Target, a YopX protein domain-containing protein from Bacilli: MVIVKKVNWIDEDSGEADVLLFDGMYSIESFCSDCNISEGDVFLDTLYGFNVRDIVKSFNKEYEIGKENNGYHIQGQLVDKERKILQIGGFKIDLSEGDIPKDIKQNDYIEVDISRVDIY

Starting design, a 65-residue minibinder: MIYKIADNIFLYSDARKDYFLVDVYDEEGELYRFAIELEGKPVPEPDFISPESLEKVREMVAKLR

Modelled complex:
């Protein structure tokens, strides 16, 4: 179950905020524009990967999130190849911007680089 | 950095990673990809590249590390 742990407003007039999401084990910071989210809310939506790069099949059948200076390196499961949905813990991330190599199958574990995670 | 190994094979190096990526395009232009460690071990062993081409990739990895 994913909850909204913190909302840091960037611009209240435009509704722009950095939203810290937490699933009990993993945390993801997401950018939200026109944001109508409050701390303590249950978050149920699919997130969106911005600037998705370097999708590759992984031998490790484990979740992992590494935060770097300019984004995230994520290891997770491609739970819907057609919709390009990555699962990492309780989070689902849409990877529509990325190219999924043809050798990757439904439910394979993958690694990917994402510059930002967005809430639409 | 991007290095052309063959018309359809490209090697990507990124100093932030302990591996390189290798892109292989088939005759229809479809992308296949594998990781190769700095010591030359592919992860996983690819079945979409010839042994001769894989050796050229390994030679380039050795030059770049």

The site lay mostly on target loops: the stretch from Asp54 to Phe59, the stretch from Asp99 to Asp103, and Glu68 and Asn70. The target's strands added His73, Glu111 and Asp113. It was a largely acidic surface, with nonpolar spots at Val56, Phe59 and Pro101 and a positive charge at Lys102. The binder met it with its third and fourth strands and several loop residues. All structures and binding outcomes here were computed, and none was measured.

The first variant, K17R, came out level with the starting design in the prediction. In a binder loop, Lys17 had formed salt bridges with target Asp54 and Asp113. Arginine kept Asp113, traded Asp54 for Glu68, and hydrogen-bonded to His73 while resting against it. The rearrangement brought no clear benefit, so the start remained the working design.

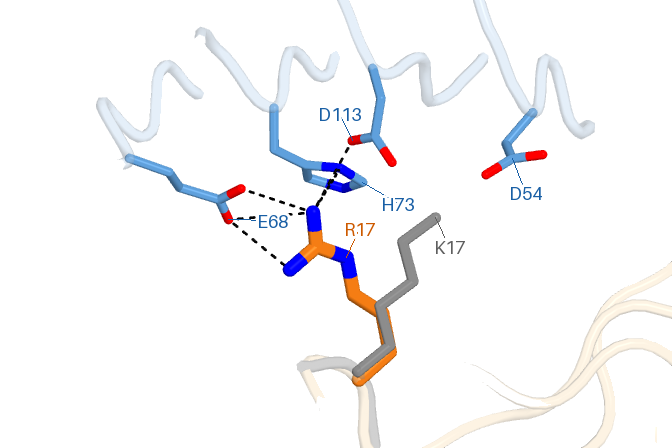
K17R near target Asp54, Glu68, His73 and Asp113, with the old side chain in gray, the new one in orange and target residues in blue. Dashes in these pictures mark polar contacts in a single prediction; only those that persist from model to model count as bonds in the text.

R33V was far inferior by the score. From the binder's fourth strand, Arg33 had hydrogen-bonded to the backbone of target Ile55 and lain against Val56 and Pro101, while its own backbone bonded to Asp103. With valine, the binder could not be placed reliably. A short, branched side chain presumably could not supply arginine's reach or its polar tip.

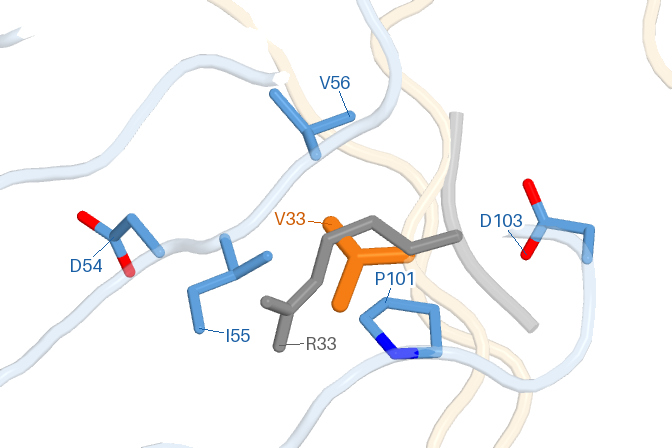
R33V, laid onto the earlier design's pose, with target Asp54, Ile55, Val56, Pro101 and Asp103.

E37D made no real difference to the prediction and was not kept. This binder loop position had no lasting contact with the target as either glutamate or aspartate, and the replacement preserved its charge.

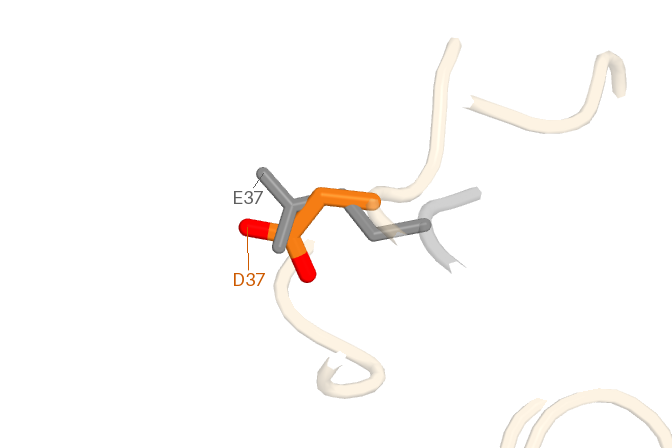
E37D, with no target residue close enough to be drawn.

P44V came out ahead in the prediction and became the working design. Both proline and valine in this binder loop leaned on target Phe59. Elsewhere, binder Tyr19 began to pack against Glu111, already its hydrogen-bond partner. Valine may have fitted the phenyl ring better, or the loop may have settled differently without proline's constraint.

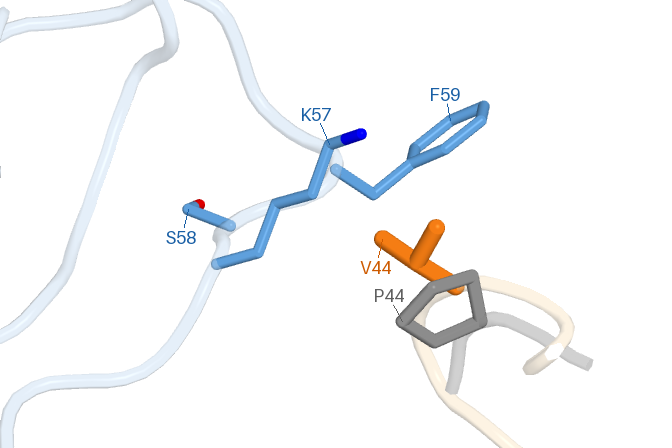
P44V beside target Lys57, Ser58 and Phe59.

The prediction put K17Y+Y32D far behind the working design, and no dependable binding mode emerged. Binder Lys17 had paired with target Asp54 and Asp113, and Tyr32 on the fourth strand had rested against Lys102 and Asp103. Removing a positive charge and adding a negative one could each be costly on an acidic surface, but their effects could not be separated.

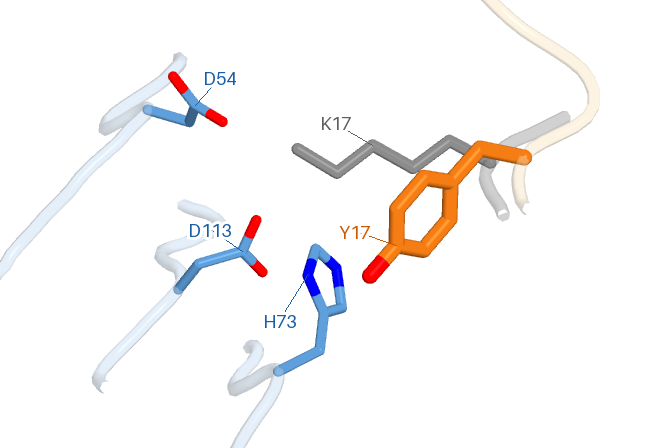
K17Y, laid onto the earlier design's pose, with target Asp54, His73 and Asp113.

By the score, R16G was far inferior. In the working design, the binder's loop residue Arg16 hydrogen-bonded to target Asn70, whereas the glycine variant had no trustworthy docked position. The lost bond, the lost charge and a more flexible loop were all plausible causes.

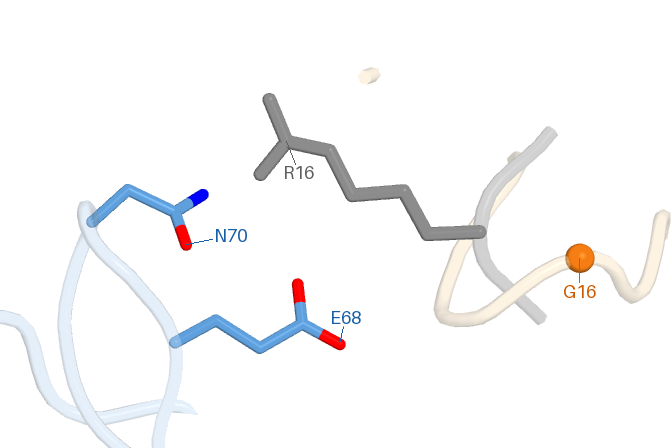
R16G, laid onto the earlier design's pose, with target Glu68 and Asn70.

R16S+E30P fell far behind in the prediction, with the binder's placement again uncertain. Serine lacked the length and charge of the arginine that had reached target Asn70. Binder Glu30 had lain against Lys102, and proline there might have distorted the fourth strand. Neither replacement was isolated, though the result agreed with R16G in suggesting that Arg16 mattered.

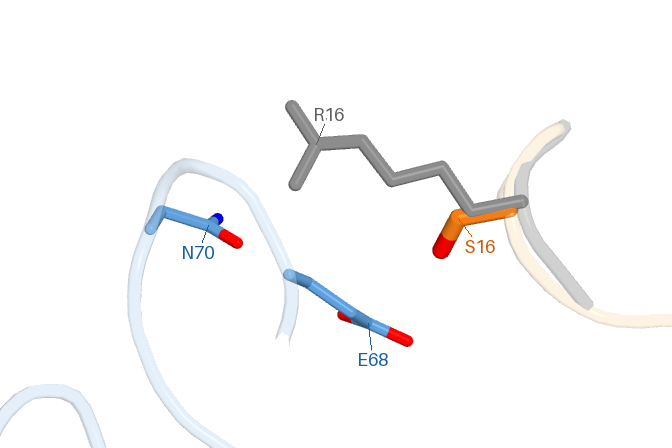
R16S near target Glu68 and Asn70.

L21M proved far inferior by the score. On the binder's third strand, methionine packed against target Asp54 and Val56 just as leucine had, while Arg16 lost its hydrogen bond to Asn70. These contacts did not explain so large a drop, although leucine's compact, branched shape may have fitted better than a flexible chain.

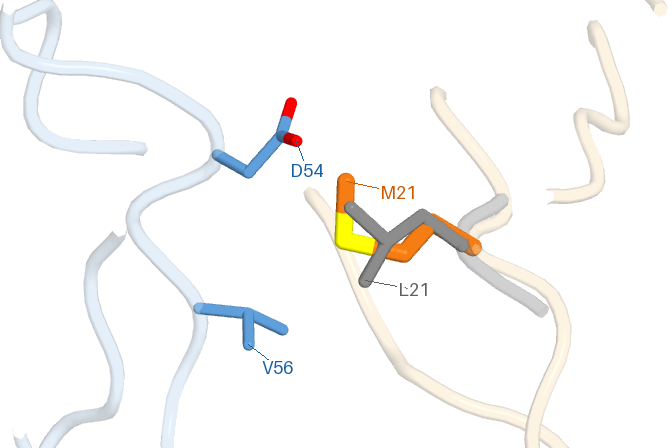
L21M against target Asp54 and Val56.

R33A came out far behind in the prediction and gave no convincing complex. Alanine removed most of the binder side chain that had touched target Val56 and Pro101 and bonded to the Ile55 backbone. Since valine had fared similarly, the absence of arginine seemed a likelier cause than the shape of either substitute.

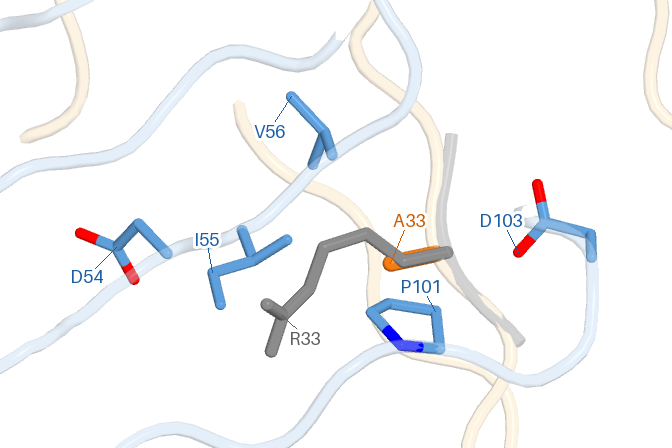
R33A with target Asp54, Ile55, Val56, Pro101 and Asp103.

Y19R was superior by the score and joined P44V in the working design. On the third strand, tyrosine's hydrogen bond and packing with target Glu111 gave way to a salt bridge, which probably suited the acidic surroundings better. Nearby binder residues shifted too. Arg16 left Asn70 to bond with and lie against His73, Lys17 lost its bridge to Asp54, and Asp14 no longer sat near the like charge of Asp113.

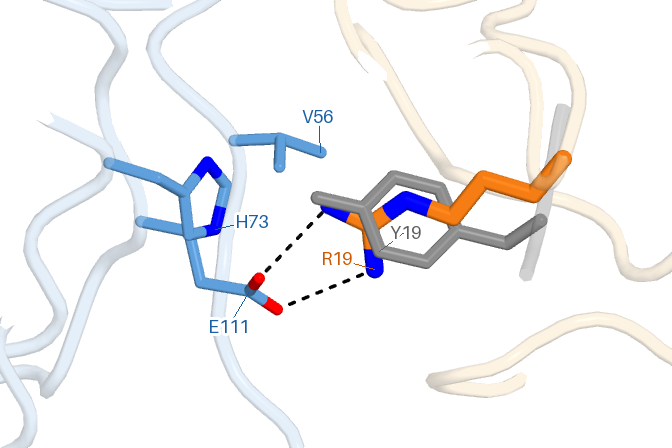
Y19R with target Val56, His73 and Glu111.

E30D+L31F moved ahead in the prediction, and both fourth-strand replacements were carried forward. Asp30 still lay against target Lys102 and now formed a salt bridge with it. Phe31 kept leucine's contact with Pro101 and the main-chain hydrogen bond to Lys102, and its larger ring also reached Asp99. Binder Asp26 and Glu28 gained bridges to Lys102, and the backbone of binder Ala15 bonded to Asp54. The gain could have come from the acids gathering around the lysine, the broader packing, or both.

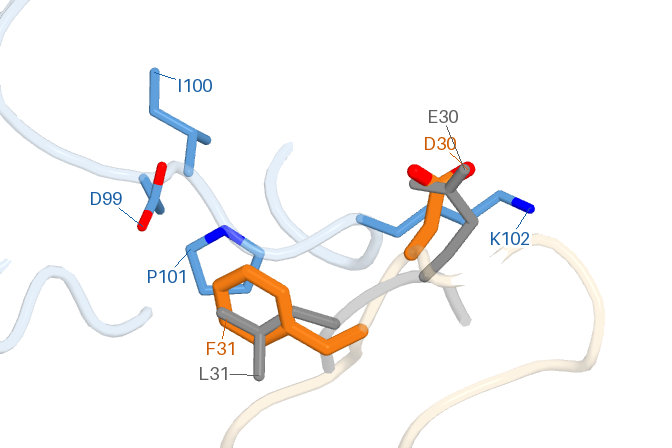
E30D+L31F beside target Asp99, Ile100, Pro101 and Lys102.

D26Y was inferior to this new working design by the score. The third-strand aspartate had paired with target Lys102, but tyrosine found no consistent partner, and binder Glu28 lost its own bridge to that lysine. Charge appeared more useful here than aromatic bulk.

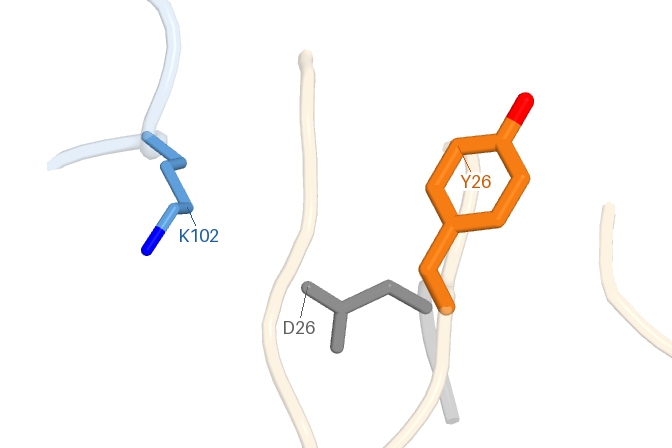
D26Y near target Lys102.

D30E, a reversal, left the prediction about even, so Asp30 stayed. The binder's glutamate only grazed target Lys102, and the salt bridges from positions 30 and 28 disappeared. Their loss cost little, which pointed to Phe31 as the main source of the gain from E30D+L31F.

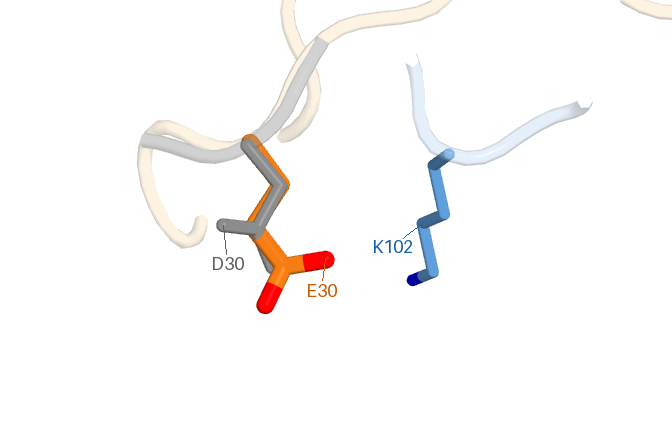
D30E near target Lys102.

K17R, made on the current working design, came out ahead in the prediction and was kept. By then binder Lys17 had no stable hold on the target. Arginine bridged to Glu68 and Asp113 and both bonded to and packed against His73. Meanwhile, binder Ala15 lost its contacts with Asp54 and Asp113, Arg16 lost its hydrogen bond to His73, and Asp14 drew near the like charges of Asp54 and Asp113. The same replacement had been neutral at the start, perhaps because it then displaced a lysine that was already engaged.

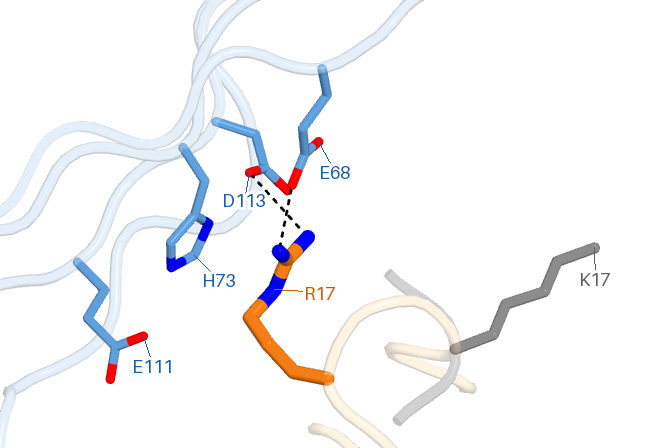
K17R, with the old binder laid onto the new pose, near target Glu68, His73, Glu111 and Asp113.

With F31D, the design was inferior by the score. Binder Asp31 retained the main-chain hydrogen bond to target Lys102 but lost the ring's packing against Asp99 and Pro101. The backbone bond alone was apparently not enough, and an acid near Asp99 may have added repulsion.

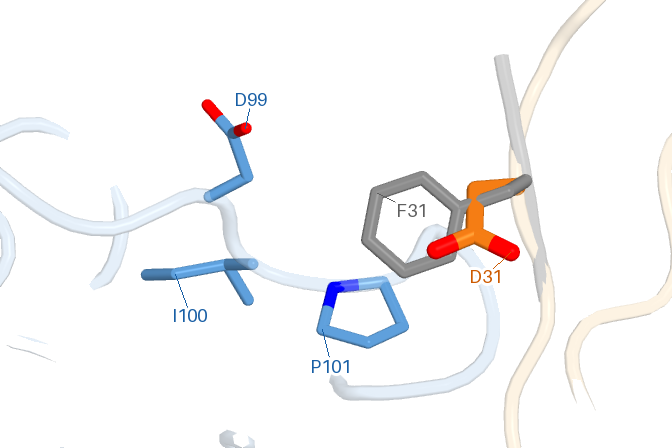
F31D with target Asp99, Ile100 and Pro101.

F48N landed behind the working design in the prediction. Phe48, in a binder loop, had rested on target Asp103, which asparagine hardly reached. Binder Asp30 also lost its bridge to Lys102, and Arg33 its backbone bond to Asp103, suggesting that the ring helped seat the neighboring contacts.

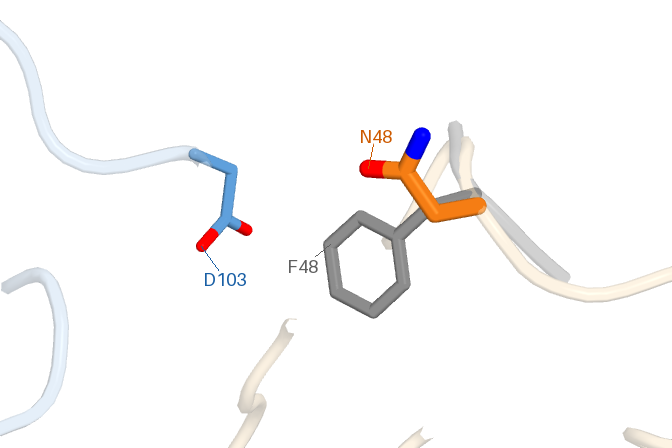
F48N beside target Asp103.

The best design overall carried K17R+Y19R+E30D+L31F+P44V. It was far superior to the start by the score, and its interface was predicted with confidence.

Final sequence: MIYKIADNIFLYSDARRDRFLVDVYDEEGDFYRFAIELEGKPVVEPDFISPESLEKVREMVAKLR

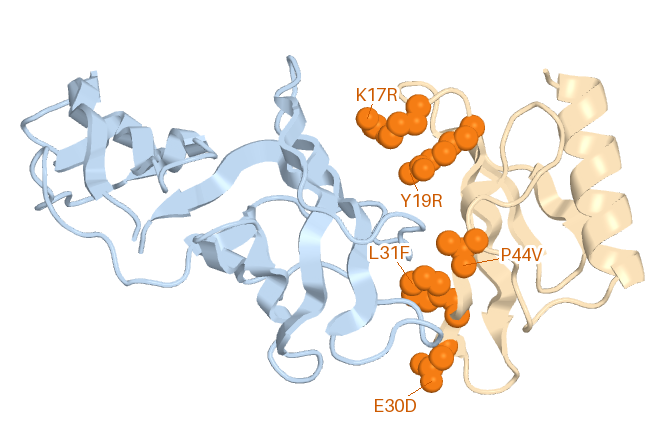
The whole final complex, with the target in pale blue, the binder in pale orange and side chains that differ from the start as orange spheres.

For this target, the predictions favored arginines at binder positions 16, 17 and 19, facing the acidic patch of Glu68, Glu111 and Asp113 around His73. They also favored a long arginine at position 33, spanning target Val56 and Pro101 and bonding to the Ile55 backbone. Around target Lys102 they favored acidic side chains, with Asp26 seeming to matter most and either acid serving at position 30.

For packing, the preferred binder residues were leucine at 21 against Val56, valine at 44 against Phe59, and phenylalanines at 31 against Pro101 and at 48 against Asp103. Tyr32 contacted the target too, but was never changed alone. The predictions argued against small residues at 16 or 33, methionine at 21, tyrosine in place of the acid at 26, and small polar residues in place of the rings at 31 and 48.